# Side-chain swaps in a minibinder against a bacterial oxidoreductase domain

The target was a bacterial oxidoreductase C-terminal domain-containing protein, possibly a single domain of it, and the binder was a 79-residue miniprotein. Every structure and outcome described here was computed, and none was measured.

Target sequence: MASRCPTALFPGSGQNQYDLRLQTIGLSSGYDQTVVRGEPNDRKFSVVYLRKGVVIAIDCVNAVKDYVEGRALVEARARIAADILADSRVTLKSMANS

Starting binder: ESPFVRALRRLKAAVRSDPESFLRALIAVRRAFAEEFPDGAELLGLLIRRDPDDPDGKLYITIRFEDEDGREVEVEVPQ

The target's site consisted mostly of strands and loops. It offered an exposed strand edge from Leu20 to Thr24 and a hydrophobic patch formed by Leu20, Leu22, Phe45 and Val61, with the acidic Asp59 nearby. The starting binder paired its first strand with that edge, laid its second helix across the patch, and reached target Leu20 and Arg43 with its first helix.

## Trial 1: L26I

Binder Leu26, in the second helix, rested against target Leu22 and Phe45. With isoleucine there, computed binding went up, and the swap was carried forward.

Ile26 touched target Leu20, Asp59 and Val61, while binder Ile27 gained contact with target Val47. Isoleucine is as large as leucine but branches closer to the backbone, so the gain probably came from a better fit to the patch.

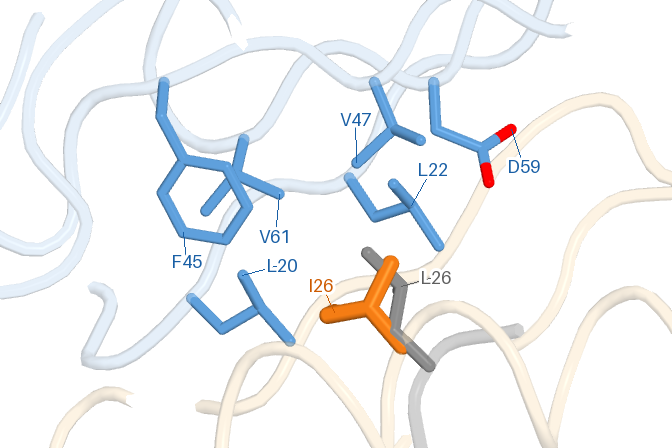
L26I with target Leu20, Leu22, Phe45, Val47, Asp59 and Val61, showing the old side chain in gray, the new in orange and the target residues in blue. Throughout, dashed lines are the polar contacts of just the one model drawn; the text goes by what most predictions agree on, which may be fewer bonds.

## Trial 2: L46K

In the binder's first strand, Leu46 packed against target Leu20 and Leu22 and paired with the latter's backbone. The predicted effect of lysine was strongly negative, so leucine stayed.

Lys46 lay near target Arg21, another positive charge. The strand pairing shifted: binder Gly45 now bonded to target Leu22, and binder Leu44 lost its pairing with target Thr24. Lost hydrophobic packing and charge repulsion probably both contributed.

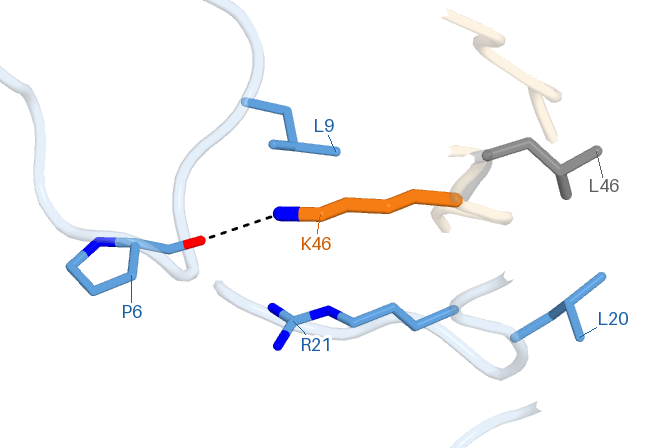
L46K, with the old binder laid onto the new pose, beside target Pro6, Leu9, Leu20 and Arg21.

## Trial 3: L23F

Binder Leu23, in the second helix, contacted target Val36 and Phe45. Computed binding went down with phenylalanine, and the swap was dropped.

The ring kept the same partners, while first-helix contacts rearranged around target Asp19 and Leu20. Its extra bulk may have been hard to accommodate.

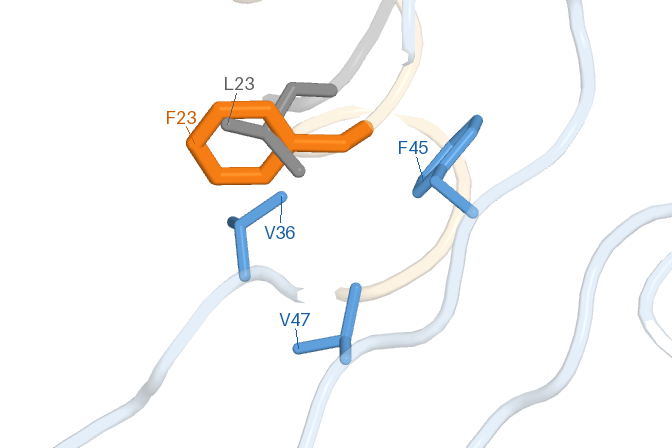
L23F with target Val36, Phe45 and Val47.

## Trial 4: R30Q

From the second helix, binder Arg30 formed a salt bridge with target Asp59, hydrogen-bonded to the backbone of target Ile25 and Gly26, and touched target Thr24 and Tyr49. Glutamine left computed binding about the same and was not adopted.

Gln30 still lay against target Thr24 and made a hydrogen bond to Asp59. A neutral donor could apparently stand in for the charged one.

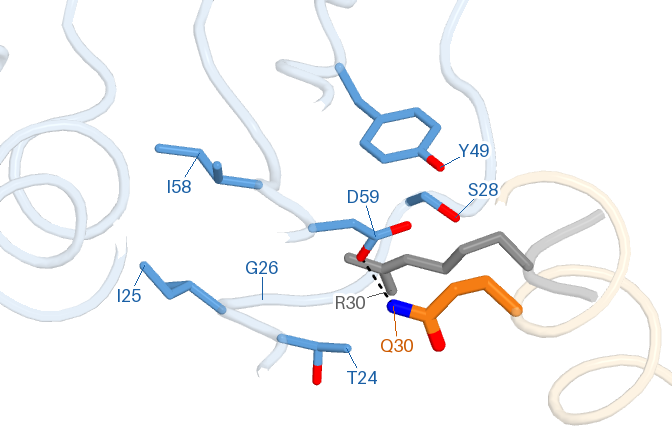
R30Q with target Thr24, Ile25, Gly26, Tyr49 and Asp59.

## Trial 5: I27L and L46F

Binder Ile27, in the second helix, touched target Val47, while binder Leu46 met target Leu20 and Leu22 from the strand. Together the swaps sent computed binding far down, and neither was kept.

Leu27 touched target Tyr49 instead. Phe46 retained its packing and backbone bond with target Leu22 but lost target Leu20. The ring may have fitted poorly, although either swap could have caused the decline.

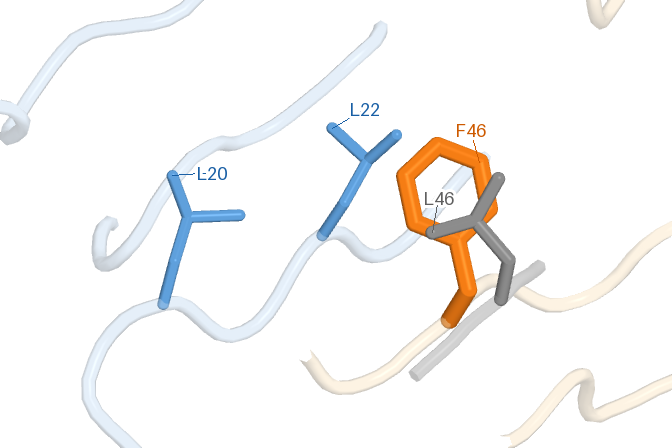
L46F with target Leu20 and Leu22.

## Trial 6: L44N

Binder Leu44, in the first strand, hydrogen-bonded through its backbone to target Thr24. Asparagine had a negative predicted effect and was discarded.

Asn44 made no lasting contact with the target. Asparagine is less suited to strands than leucine, so it may have loosened the local geometry. A side chain can matter even where the backbone makes the contacts.

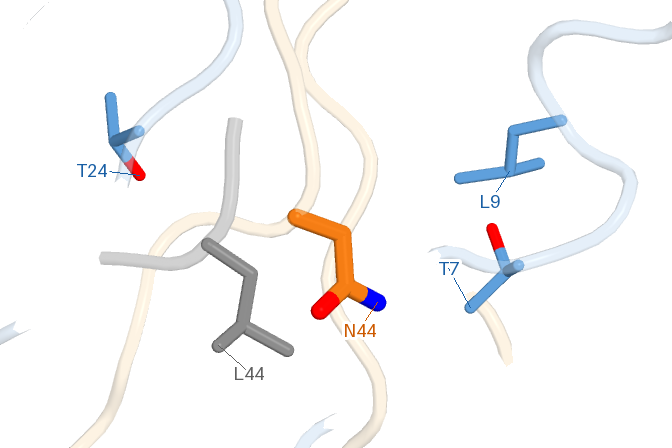
L44N with target Thr7, Leu9 and Thr24.

## Trial 7: L11M

Binder Leu11, in the first helix, leaned on target Leu20. Computed binding hardly moved with methionine, and leucine remained.

Met11 had no consistent target partner, which suggests that the original contact contributed little.

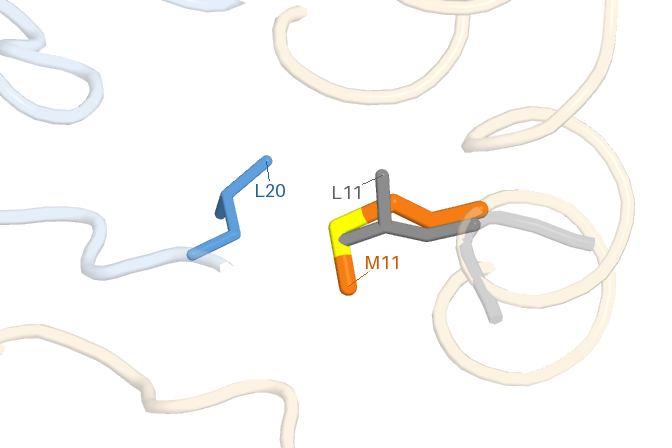
L11M with target Leu20.

## Trial 8: L23V

Binder Leu23, lying against target Val36 and Phe45, was swapped for valine. The predicted effect was positive, and this became the best design so far.

Val23 kept target Phe45 and touched Pro40 in place of Val36. Given the decline with phenylalanine, a smaller side chain probably let the helix settle more comfortably. First-helix contacts with target Asp19 and Leu20 disappeared here as in several unfavorable trials, so their loss was a poor explanation for those results.

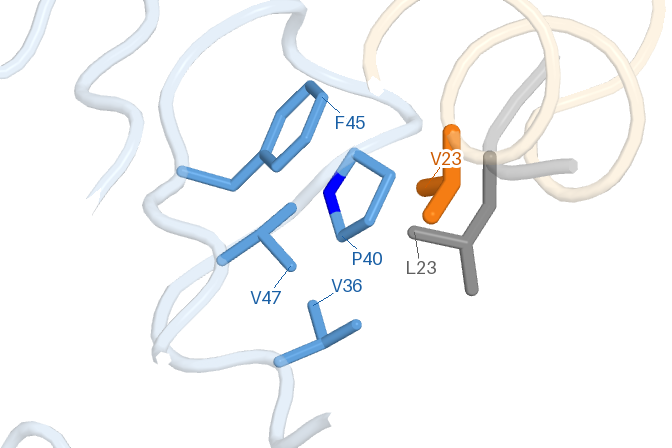
L23V with target Val36, Pro40, Phe45 and Val47.

## Trial 9: V15I

In the first helix, binder Val15 touched target Leu20 and bonded through its backbone to target Arg43. The predicted effect of isoleucine was neutral, so valine stayed.

Ile15 made the same contacts, and its extra carbon seemed to add nothing useful.

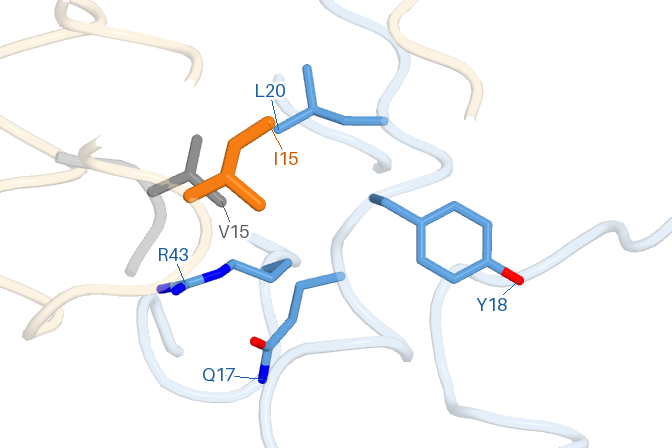
V15I with target Gln17, Tyr18, Leu20 and Arg43.

## Trial 10: D53N

Binder Asp53 sat in the loop after the first strand, without a regular target partner. Asparagine left computed binding essentially unchanged and was not retained.

Asn53 was equally unengaged, so the charge here probably mattered little to the interface.

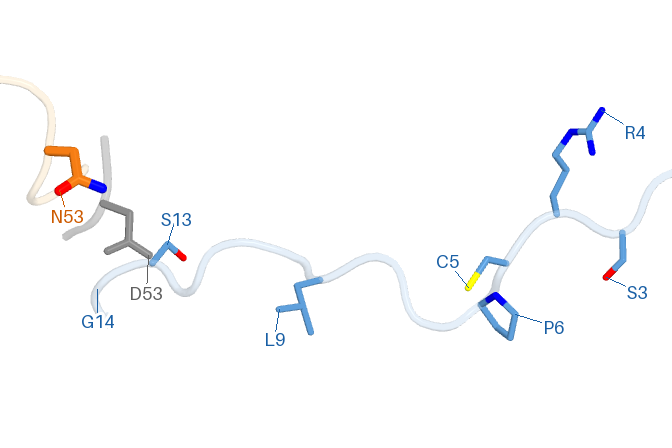
D53N with target Ser3, Arg4, Cys5, Pro6, Leu9, Ser13 and Gly14.

## Trial 11: F22L and E42R

Binder Phe22, in the second helix, contacted target Leu20, Arg43, Phe45 and Val61. Binder Glu42, in the first strand, lay against target Leu27. Computed binding rose with the pair, and both swaps entered the best design so far.

The binder's new Leu22 kept target Leu20 and Phe45, and its Arg42 still touched target Leu27. Leucine may have fitted the patch more easily, or the charge reversal may have helped. The contacts did not explain the gain, and neither swap was tested alone.

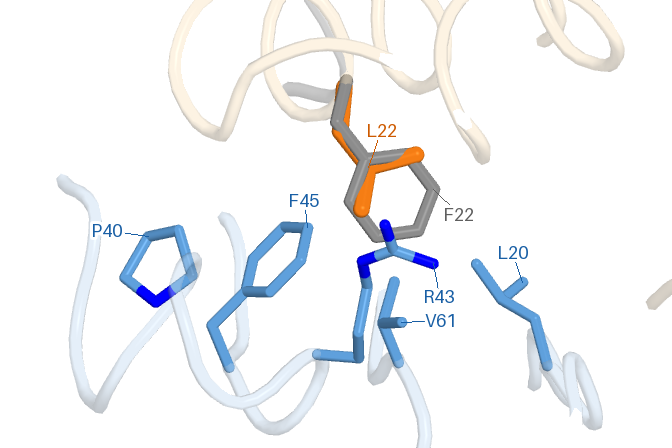
F22L with target Leu20, Pro40, Arg43, Phe45 and Val61.

## Trial 12: V15I

In the updated design, binder Val15 touched target Tyr18 and retained its backbone bond to target Arg43. Isoleucine made no clear difference to computed binding and was set aside.

Ile15 kept that bond but packed against target Asp19 and Leu20. The two arrangements appeared interchangeable.

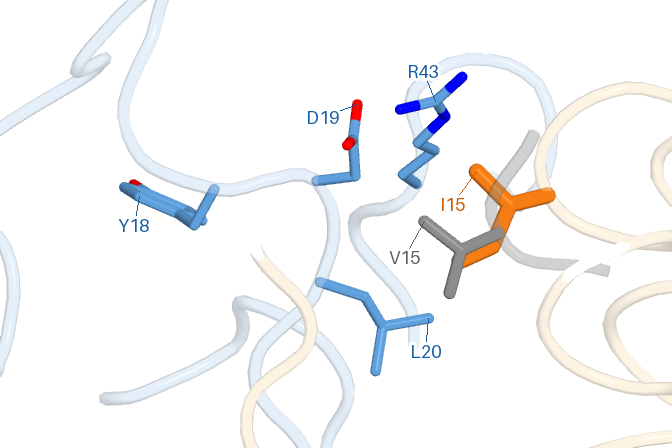
V15I with target Tyr18, Asp19, Leu20 and Arg43.

## Trial 13: R31E

Binder Arg31, in the second helix, hydrogen-bonded to target Tyr31. Computed binding held level with glutamate, and arginine stayed.

Binder Glu31 both bonded to and packed against the tyrosine. A tyrosine hydroxyl can donate or accept a hydrogen bond, which may explain why either charge served.

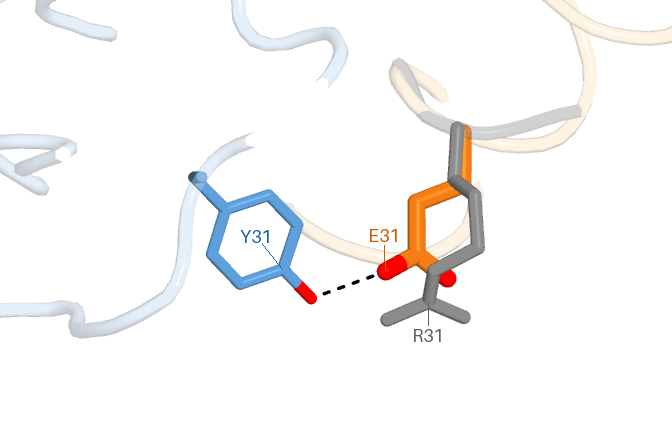
R31E with target Tyr31.

## Trial 14: R16S

Binder Arg16, in the first helix, rested on target Tyr18. Serine had little predicted effect and was not carried forward.

Ser16 only grazed target Arg43, which binder Leu22 now also touched. The long arginine side chain seemed dispensable.

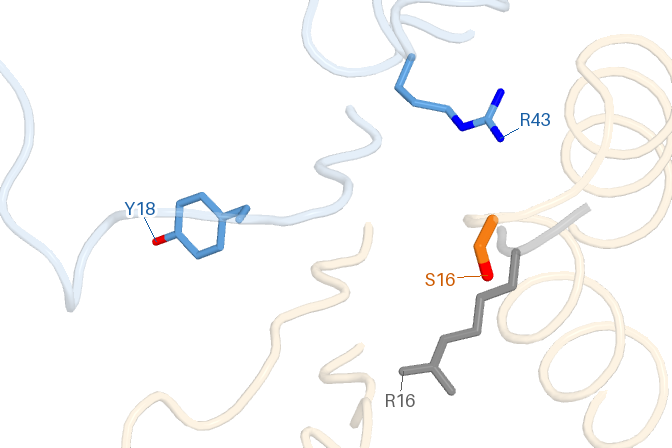
R16S with target Tyr18 and Arg43.

## Trial 15: L46I

Binder Leu46 now met target Leu22 through both packing and backbone pairing. With isoleucine, computed binding was about the same, and leucine was retained.

Ile46 preserved both interactions. Unlike lysine, it offered a similar hydrophobic volume without a charge, which probably kept the strand in place.

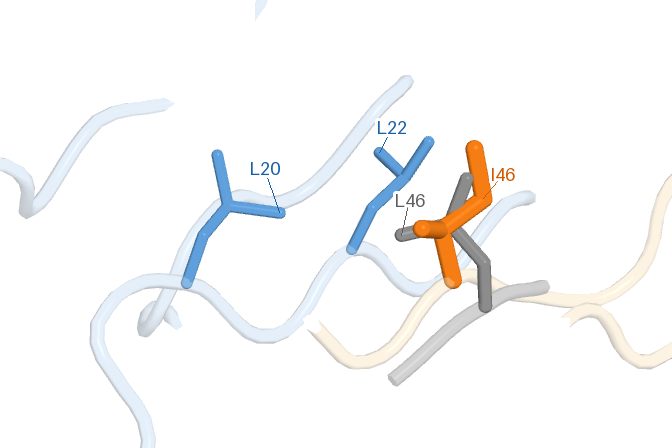
L46I with target Leu20 and Leu22.

## Trial 16: G45S

Binder Gly45, in the first strand, lightly brushed target Leu22, Gln23 and Thr24. The predicted effect of serine was negligible, so glycine remained.

Ser45 packed against target Gln23. There was apparently room for a small side chain, but little to gain from it.

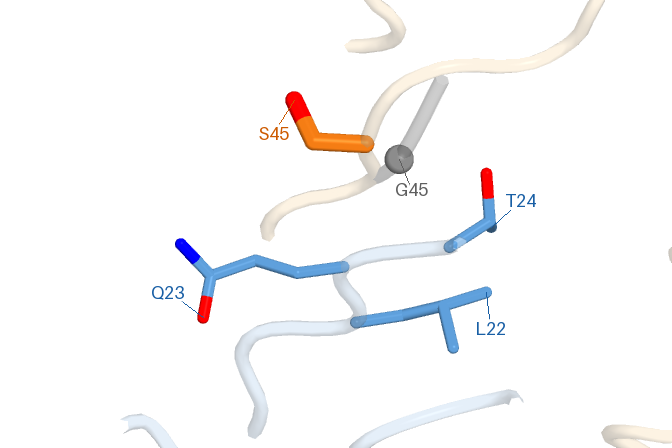
G45S with target Leu22, Gln23 and Thr24.

## Trial 17: S17Q and R31E

Binder Ser17, in the first helix, made glancing contact with target Arg43, and binder Arg31 bonded to target Tyr31. The pair left computed binding roughly where it was, and neither swap was adopted.

Gln17 found no stable partner, while Glu31 again bonded to and lay against the tyrosine. Since R31E alone had been neutral, S17Q was probably neutral too.

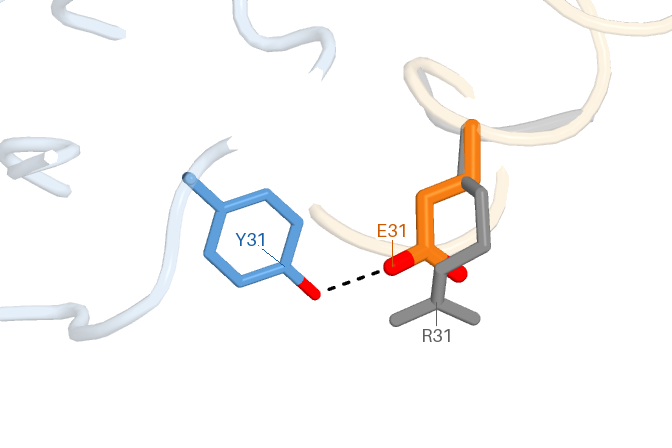
R31E, one swap of the pair, with target Tyr31.

## Trial 18: K12Q and R31E

Binder Lys12, in the first helix, had no persistent target contact, whereas binder Arg31 bonded to target Tyr31. No appreciable change in computed binding followed, and the best design so far stood.

Gln12 stayed unengaged, and Glu31 repeated its contacts with the tyrosine. Neither positive charge appeared necessary.

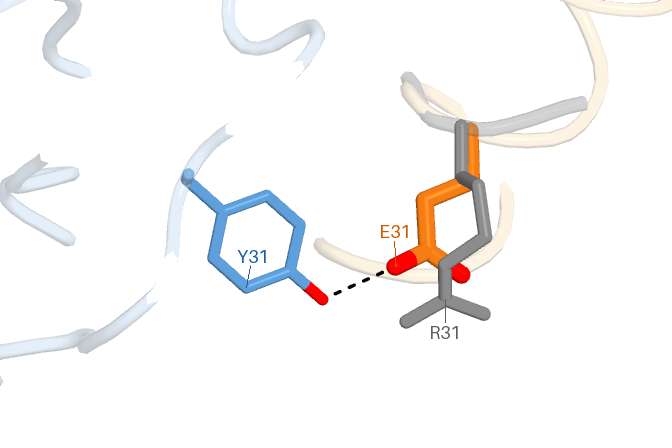
R31E beside target Tyr31.

## What this target wants from a binder

The best design overall came from trial 11 and carried F22L, L23V, L26I and E42R. Its computed binding was far above that of the start, and its interface was predicted with confidence.

Final binder: ESPFVRALRRLKAAVRSDPESLVRAIIAVRRAFAEEFPDGARLLGLLIRRDPDDPDGKLYITIRFEDEDGREVEVEVPQ

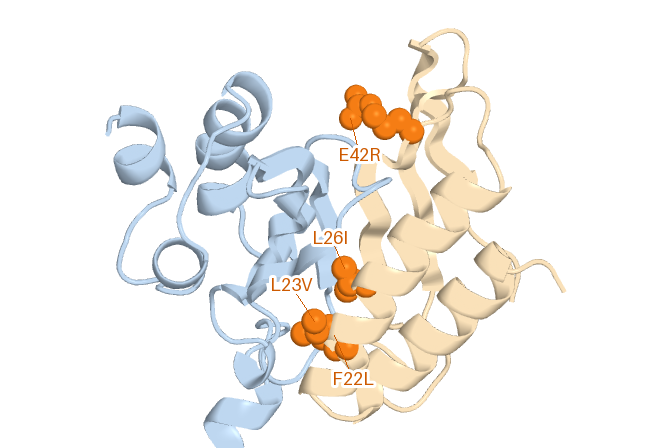
The whole final complex, with the target in pale blue, the binder in pale orange and the side chains that differ from the start as orange spheres.

The predictions favored a binder strand paired with the target's exposed edge, with binder Leu44, Leu46 and Ile48 bonding through their backbones to target Thr24, Leu22 and Leu20, respectively. Leucine suited binder position 44, and either leucine or isoleucine suited position 46.

Over the hydrophobic patch, they favored compact aliphatic side chains on the binder's second helix, especially valine at 23 and isoleucine at 26. Leucine at 22 and arginine at 42 were supported only as a pair. Binder position 30 accepted arginine or glutamine as a partner for target Asp59, and position 31 accepted either charge opposite target Tyr31. Swaps in the first helix, or at binder positions 45 and 53, made little predicted difference.

The predictions argued against lysine at binder position 46, asparagine at 44, phenylalanine at 23, and the combination of I27L with L46F. Overall, they favored keeping the strand pairing intact while refining the shape of the hydrophobic helix face.